Editing a minibinder against GTPase IMAP family member 4

A leucine on one of the target's helices offers a binder an oily foothold, with a methionine and two valines nearby and polar residues on either side. The target is GTPase IMAP family member 4 from Cyprinoidei, and the 70-residue minibinder meets it with two helices.

Target sequence: MEAGDFWYHKTPPKYSESEKTFHSPELRIVLLGLSGVGKSATGNLILGRKAFKETRTRVSEIQRGRVEDRIISVVDTPGFFTTELTYEDQQNEIKRSASLCHPGPHVFLLMIDLKNMKEERNLVRKIQDNFGPQAFKFTLVLFIGREQMSNKEWMVFVLSTKFQELVGQCRDKHHEINSINAINPTHITKLLQKIDEIVKQNDDQHYNTDIYLKSPTKVKKSKAKTGRRKGGPKKSTEKETK

Starting binder: SSSFSEIIEEIMEQLEKAYKAVRRVFRRIRAAKESGSDSSDDEAMLRRLQRQAQRLINRMEEVEKEAERQ

The two are predicted to dock like this:
């Protein structure tokens, strides 16, 4: 678990590679956000075709497409806090979303609609609860509807505690695009360029779904000596790293 | 109106400086939390910068309202 993050993963090493296959590697993106933020529509714009139905998403779905000279996989997800799923079903479905893009997503795209920000302050917690804190290394905050804000309104927002908490947890990785009905191809090209920068900064690594999906519990019972979740005595609260 | 425009431009320049300062302080706070270091001084500075920026925004709104009355 430890090794590897520091200098070895700029490109995959190819030991015994008698064949090699360094051609366009797949870029894997998981779309996250509240219901109605435009995840399916954004996925379609990224893929350049109507791959997803633009209706309420109740089950995570993966679609792939060739975009320029590479394969891009996009996972659409149910919205956080949707009323159409129980909490447990929503948690399970969102966790399954990262598994759909085996061996794991390169980027979680956390979509935030600037005009409807009522519940975004808890989105970071939902990411941590579902994917653990290491997911933030792979999370890009995508703000939707920048054109509907004046420069003054935008400055108020970026100076706010809400912005700092949201974007800071994701290591200042954010990007802004127009509302879905005002997007042109340049906006998608620039979004993909930003995603490529993040993947390069991560040395082409991806989120490791096997480690976190086996450790669902956050550890925060430091004093209520409750000692047990319902369920299992075997526990292992540790995300050993941090 | 055009003299009000000059005042608003000066306020916008100060807000831009505040934004850059907020981003620098925020990056220090994040780096300290990742290394386990104390960040309380920088967190206090961040809140002071936010209050200063909010006062600038309030001034801009008052200038804009006065320009509409003229």
């Amino acid at each position: 678990m430890e090794a590897g993050d520091f200098w070895y993963h700029k490109t995959p090493p190819k030991y015994s590679e008698s064949e090699k296959t360094f051609h366009s590697p797949e870029l894997r993106i998981v779309l996250l956000g509240l219901s109605g933020v435009g995840k399916s529509a954004t996925g379609n714009l990224i893929l350049g075709r109507k791959a997803f139905k633009e209706t309420r998403t109740r089950v995570s779905e993966i679609q792939r497409g060739r975009v320029e000279d590479r394969i891009i996989s996009v996972v659409d997800t149910p919205g956080f806090f949707t009323t159409e799923l129980t909490y447990e079903d929503q948690q399970n479905e969102i966790k399954r979303s990262a598994s759909l893009c085996h061996p794991g997503p390169h980027v979680f795209l956390l979509m935030i609609d600037l005009k409807n920000m009522k519940e975004e302050r808890n989105l970071v917690r939902k990411i941590q609860d579902n994917f653990g804190p290491q997911a933030f290394k792979f999370t890009l905050v995508l703000f939707i509807g920048r054109e509907q804000m004046s420069n003054k309104e935008w400055m108020v927002f970026v100076l706010s505690t809400k912005f700092q908490e949201l974007v800071g947890q994701c290591r200042d990785k954010h990007h802004e695009i127009n509302s879905i009905n005002a997007i042109n191809p340049t906006h998608i090209t620039k979004l993909l360029q930003k995603i490529d920068e993040i993947v390069k900064q991560n040395d082409d690594q991806h989120y490791n779904t096997d480690i976190y999906l086996k450790s669902p519990t956050k550890v925060k019972k430091s004093k209520a000596k409750t000692g047990r979740r319902k369920g299992g005595p075997k526990k292992s609260t540790e995300k050993e790293t941090k | 109106s055009s003299s009000f425009s000059e005042i608003i431009e000066e306020i916008m320049e100060q807000l831009e400086k505040a934004y850059k300062a907020v981003r620098r302080v925020f990056r220090r706070i994040r780096a300290a939390k990742e290394s386990g270091s104390d960040s309380s001084d920088d967190e206090a500075m961040l809140r002071r910068l936010q209050r200063q920026a909010q006062r600038l925004i309030n001034r801009m709104e008052e200038v804009e309202k006065e320009a509409e009355r003229q």

All structures here are predicted, and the binding outcomes are computed from them rather than measured. That leucine is Leu159. Residues numbered above 150 belong to the target, and those up to 70 to the binder. Each round modifies the current lead, initially the starting binder.

Round 1 is p.Arg30Met/p.Leu46Phe. Arg30, on the first helix, sits near the like-charged target Arg171, while Leu46, on the second, makes no lasting contact. After these edits, how well is the binder predicted to bind? Probably about as well as before, so the lead stays. The variant's placement is uncertain, and removing the possible repulsion brings no evident gain.

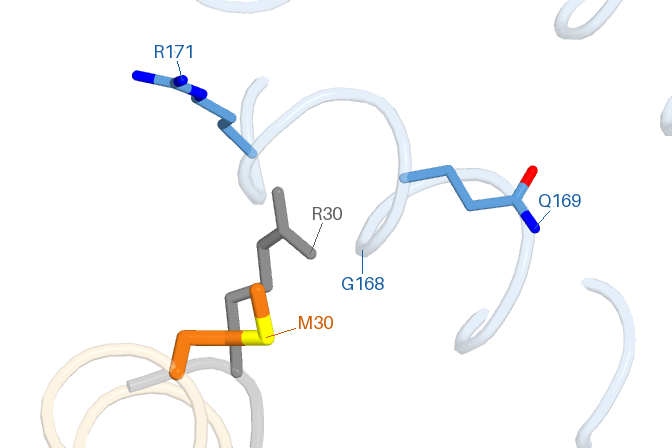
The p.Arg30Met edit beside Gly168, Gln169 and Arg171, with the old side chain gray, the new one orange and target residues blue. In every panel, a dashed line is a polar contact in that particular model; the text follows the consensus of the predictions, so the two can differ.

In round 2, p.Glu16Asp/p.Glu61Met alters Glu16, which grazes Met155, and Glu61, which grazes Lys152. Would I regret ordering it? Not really; predicted binding is unchanged, and so is the lead. Asp16 loses touch while Met61 lies against Lys152, probably minor changes at the rim.

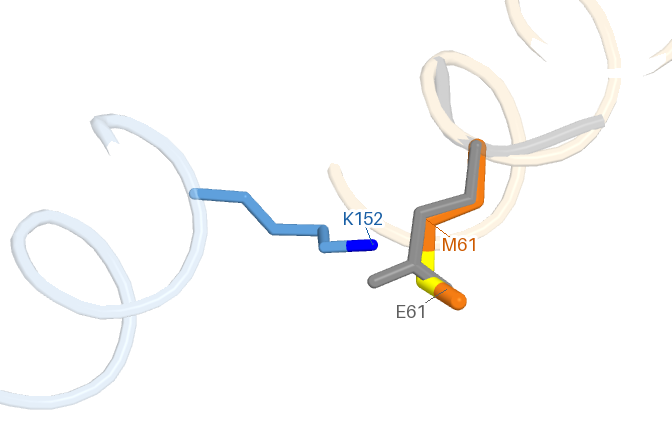
The p.Glu61Met edit near Lys152, with the old binder laid onto the new pose.

Round 3, p.Arg30Asn/p.Gln50Thr, replaces the arginine near Arg171 and the second helix's Gln50, which hydrogen-bonds to Thr161, Gln164 and the Leu159 backbone. Does it help, hurt or do neither? It is predicted to be neutral and is not kept. Without a reliable pose, whether threonine preserves any of those bonds is unknown.

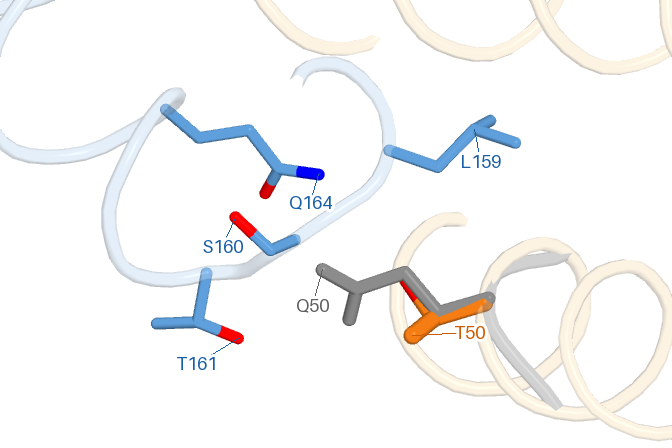
The p.Gln50Thr edit by Leu159, Ser160, Thr161 and Gln164, overlaid on the earlier pose.

Round 4, p.Arg30Ala/p.Ala53Asp, trims that same arginine and changes Ala53, which rests against Leu159. What is the impact? Predicted binding strength decreases, and the pair is dropped. The pose is uncertain, but a charge pressed against leucine is the likelier culprit, since earlier Arg30 replacements were tolerated.

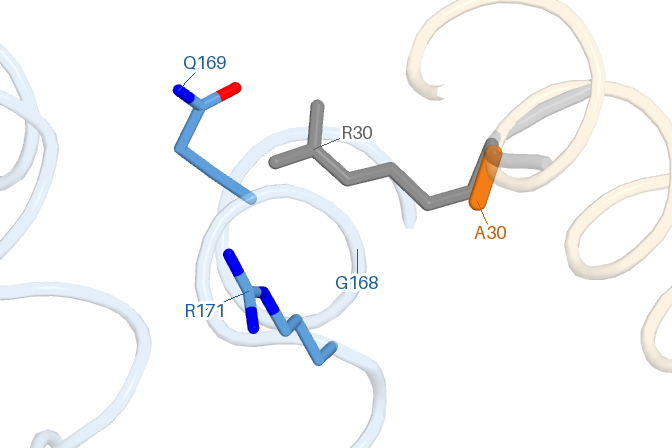
The p.Arg30Ala edit by Gly168, Gln169 and Arg171, overlaid on the earlier pose.

Round 5 brings p.Tyr19Arg/p.Ile57Arg. Tyr19 covers Met155 and Val158, and Ile57 meets Val156. Would the result be stronger or weaker? Weaker, by prediction, so the lead stands. No dependable pose emerges, though two charges plausibly suit this hydrophobic patch poorly.

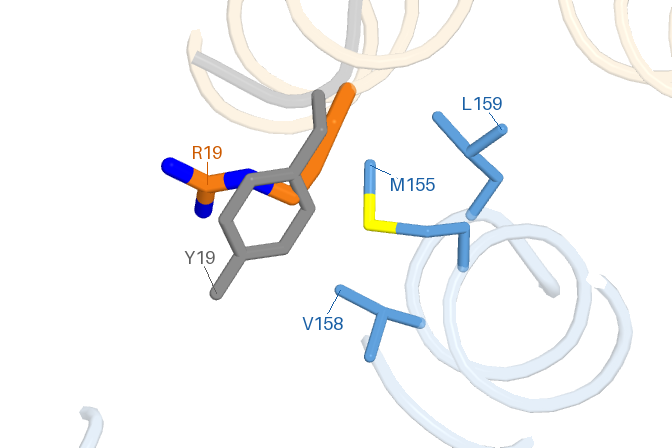
The p.Tyr19Arg edit beside Met155, Val158 and Leu159.

Round 6, p.Glu34Asn/p.Gln50Gly, alters Glu34, salt-bridged to Arg171, and the hydrogen-bonding Gln50. How well is this version expected to bind? Probably less well than before, and it is set aside. Its placement is unresolved. The lost charge, the missing glutamine side chain or glycine's tendency to loosen helices could each matter.

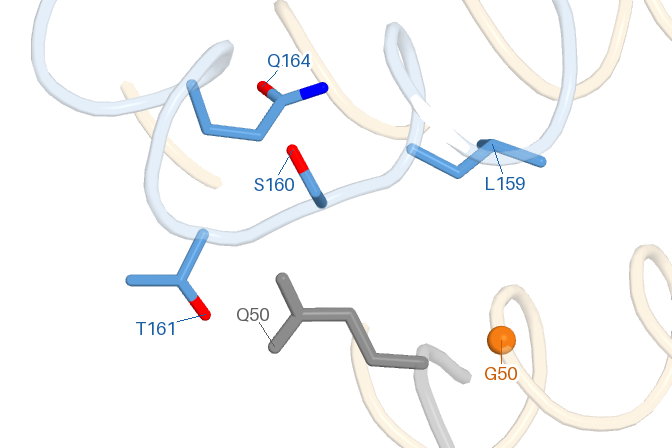
The p.Gln50Gly edit beside Leu159, Ser160, Thr161 and Gln164.

In round 7, p.Arg47Ile/p.Ile57Arg changes Arg47, which has no regular partner, and Ile57, which touches Val156. Would I regret this order? Probably; predicted binding gets worse, and the lead holds. The pose is again doubtful, but both variants carrying Arg57 fall back, suggesting that this position prefers a nonpolar side chain.

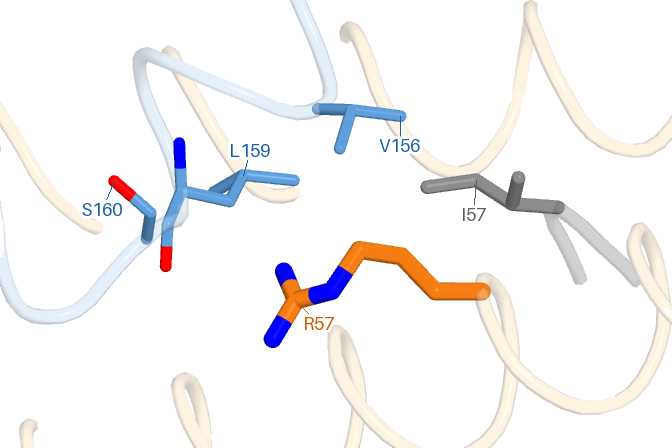
The p.Ile57Arg edit beside Val156, Leu159 and Ser160.

Round 8 is p.Glu13Arg/p.Tyr19Phe. Glu13 stays clear of the target, while Tyr19 lies on Met155 and Val158. Does it help, hurt or do neither? It helps greatly in the prediction and becomes the current lead. Phe19 contacts Met155 and Leu159, and Arg13 remains unengaged. Arg30 now lies against Gln169 and hydrogen-bonds to it, and Ile57 takes over from Met60 against Lys152. Shedding the hydroxyl probably suits the ring to its oily surroundings, although the two edits are never separated.

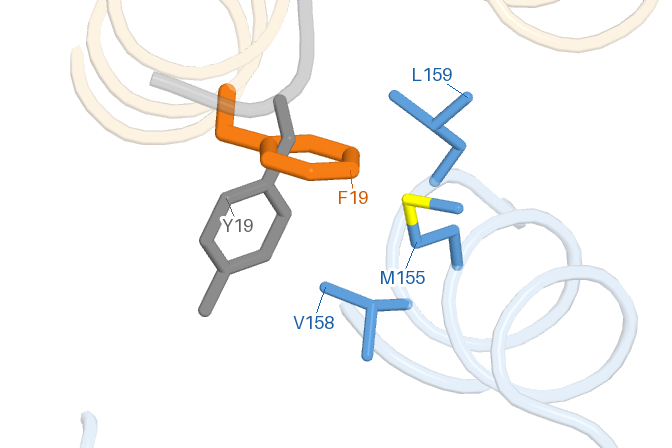
The p.Tyr19Phe edit beside Met155, Val158 and Leu159.

Round 9, p.Ile11Leu/p.Arg30Glu, changes Ile11, away from the interface, and Arg30, now bonded to Gln169. What is the effect? Computed binding strength decreases, so neither edit is kept. Leu11 stays unengaged and Glu30 only brushes Gln169, though Leu15 gains contact with Met155. Arginine's hydrogen bond may matter now that it has formed, and glutamate could also be repelled by Glu165.

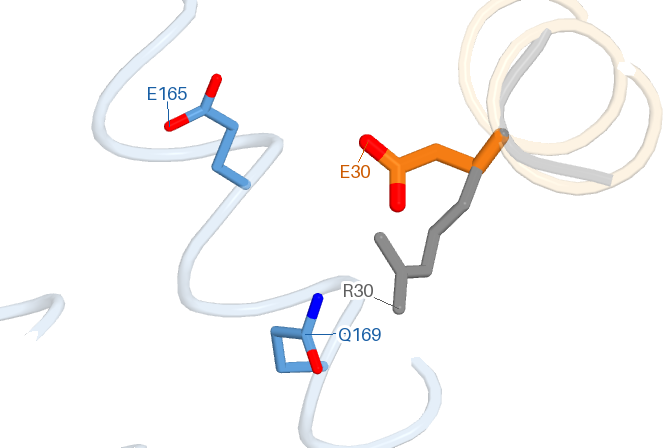
The p.Arg30Glu edit near Glu165 and Gln169, with the old binder laid onto the new pose.

Round 10 tries p.Phe19Val/p.Glu64Ser. Phe19 sits on Met155 and Leu159, and Glu64, late in the second helix, forms a salt bridge with Lys152. Is the result stronger or weaker? It is predicted to be far weaker and is discarded. Val19 reaches Val158 and Leu159 but not Met155, and Ser64 has no partner. The binder shifts, restoring Met60 against Lys152 but parting Arg30 from Gln169 and Ile57 from Met155. Valine may be too small to replace the ring, and the lost salt bridge may add to the cost.

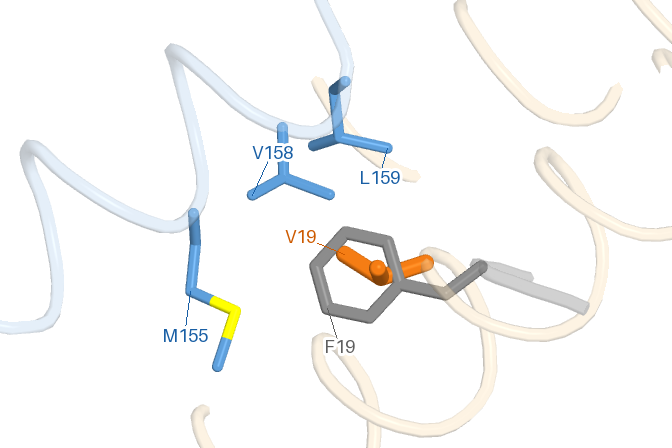
The p.Phe19Val edit beside Met155, Val158 and Leu159.

In round 11, p.Leu15Ile/p.Gln50Asn alters Leu15, which skims Met155, and Gln50, bonded to Thr161 and the Leu159 backbone. How well is it predicted to bind? Probably far less well, leaving the lead in place. Ile15 settles against Met155, but Asn50 merely grazes Leu159. One carbon shorter, it seems unable to reach glutamine's partners. Threonine's tolerance in round 3, in a different design with an uncertain pose, limits that inference.

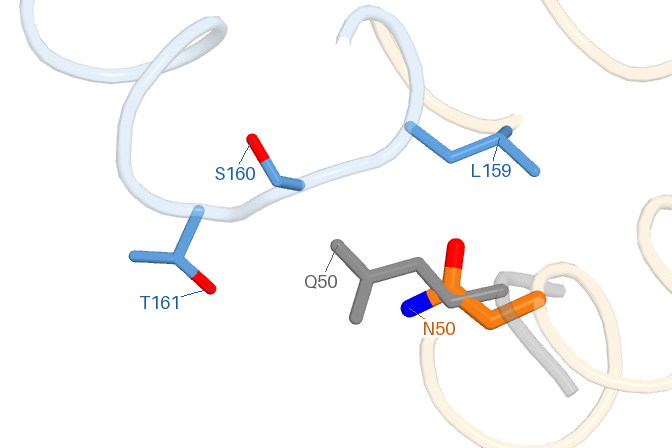
The p.Gln50Asn edit beside Leu159, Ser160 and Thr161.

Round 12, p.Val22Ile/p.Glu64Leu, changes Val22, which touches Gln164, and Glu64, paired with Lys152. Would I regret ordering it? Probably; modelled binding gets much worse, and it goes no further. Ile22 still meets Gln164, Leu64 finds no partner, and Arg30 no longer lies against Gln169. Both Glu64 replacements accompany large setbacks, which points to the acid, though crowding by isoleucine is also possible.

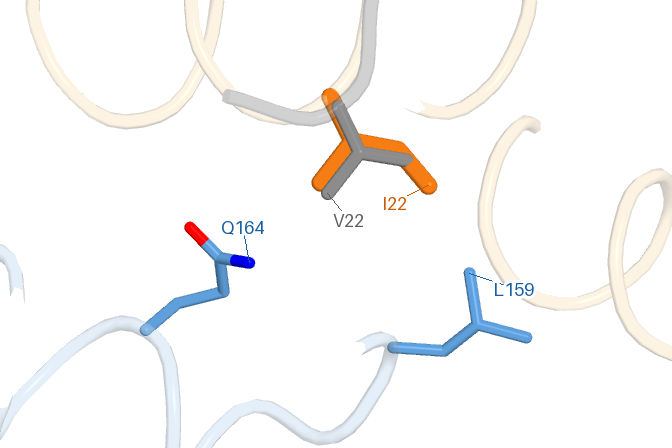
The p.Val22Ile edit beside Leu159 and Gln164.

Round 13 is p.Phe26Tyr/p.Arg30Lys. Phe26, on the first helix, leans on Gln164 and Glu165, and Arg30 bonds to Gln169. Does it help, hurt or do neither? It is predicted to hurt, so the lead remains. Tyr26 keeps the ring's contacts, while Lys30 touches Gln169 without the hydrogen bond. Positive charge alone may not replace arginine's branched tip, though the added hydroxyl could share the blame.

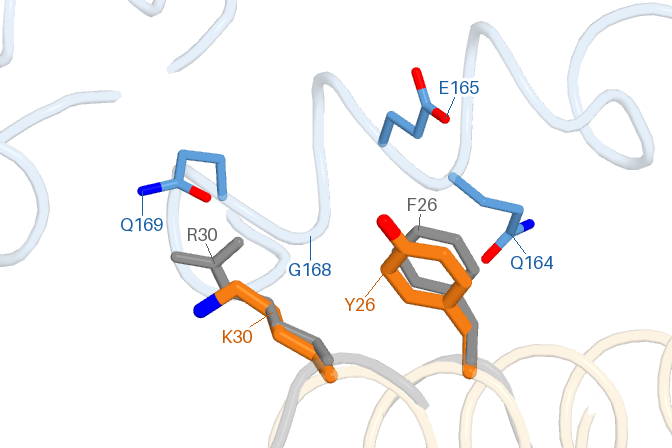
The p.Phe26Tyr/p.Arg30Lys edits beside Gln164, Glu165, Gly168 and Gln169.

Round 14, p.Arg27His/p.Gln54Val, replaces Arg27, salt-bridged to Asp172 in a target loop, and Gln54, which brushes Val156 and Leu159. What is the impact? Predicted binding strength increases, making this the current lead. His27 nestles against Gly168 and Asp172 and hydrogen-bonds to the latter. Val54 just skims Leu159, and Asn58 gains a hydrogen bond to Lys152. A compact ring may fit well where glycine leaves room, but valine's share is unknown.

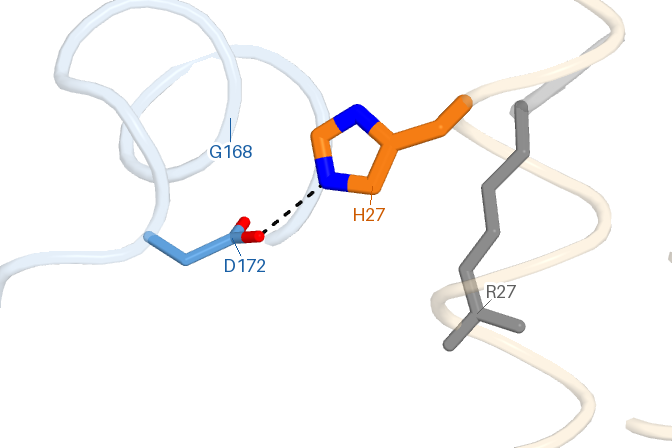
The p.Arg27His edit beside Gly168 and Asp172.

In round 15, p.Lys20Ala/p.Glu61Asp changes the unengaged Lys20 and Glu61, which now lies along Lys152 in a salt bridge. Is the result stronger or weaker? Neither; predicted binding is comparable, and the lead is retained. Ala20 remains unengaged and Asp61 keeps both interactions, presumably because the flexible lysine accommodates either acid.

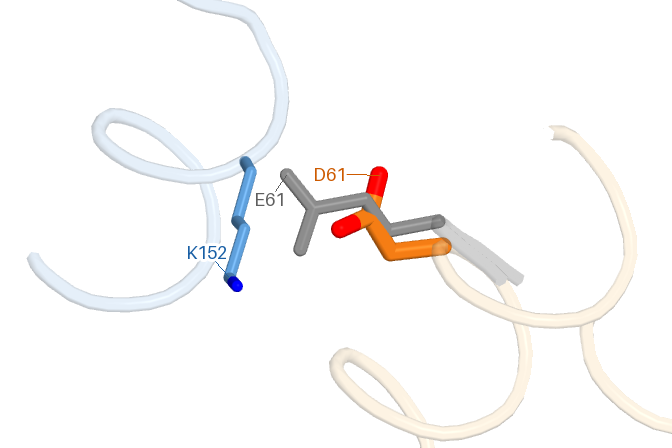
The p.Glu61Asp edit beside Lys152.

Round 16, p.Val54Leu/p.Glu61Arg, alters Val54, at the edge of Leu159, and Glu61, paired with Lys152. How well is it expected to bind? Probably less well than before, so it is dropped. Leu54 reaches Val156 and Leu159, Gln50 leans on Leu159, and Glu64 bridges to Lys152. Yet Arg61 touches that lysine without a salt bridge, Asn58 loses its bond to it, and Phe19 leaves Val158. Like-charge repulsion or the bulkier leucine may outweigh the added contacts.

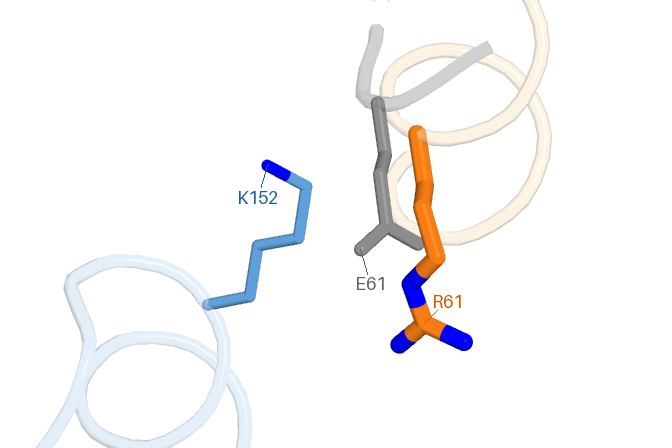
The p.Glu61Arg edit beside Lys152.

The best design is the round 14 lead, carrying p.Glu13Arg/p.Tyr19Phe/p.Arg27His/p.Gln54Val. It has a confidently modelled interface and is predicted to bind far better than the start.

Final binder: SSSFSEIIEEIMRQLEKAFKAVRRVFHRIRAAKESGSDSSDDEAMLRRLQRQAVRLINRMEEVEKEAERQ

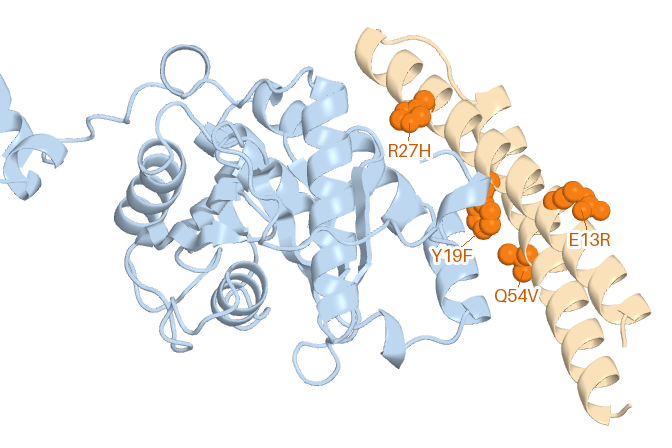
The final complex, with the target pale blue, the binder pale orange and side chains changed from the start as orange spheres.

For this target, the predictions favor a hydrophobic center, with binder Phe19, Ala53, Ile57 and Met60 together covering Met155, Val156, Val158 and Leu159. Beside it, Val22 and Phe26 rest on Gln164, and Gln50 reaches the Leu159 backbone. At one end, His27 and Arg30 supply hydrogen bonds around Gly168, Gln169 and Asp172. At the other, Lys152 is met by Asn58 and an acid at 61. Glu64 seems worth retaining, although its salt bridge is absent from the final model.

The predictions disfavor charges at binder positions 19, 53 and 57, a small residue at 19, glycine or asparagine at 50, and arginine facing Lys152. They also discourage replacing Arg30 once it engages Gln169. Because every edit comes paired with another, each of these preferences remains an inference.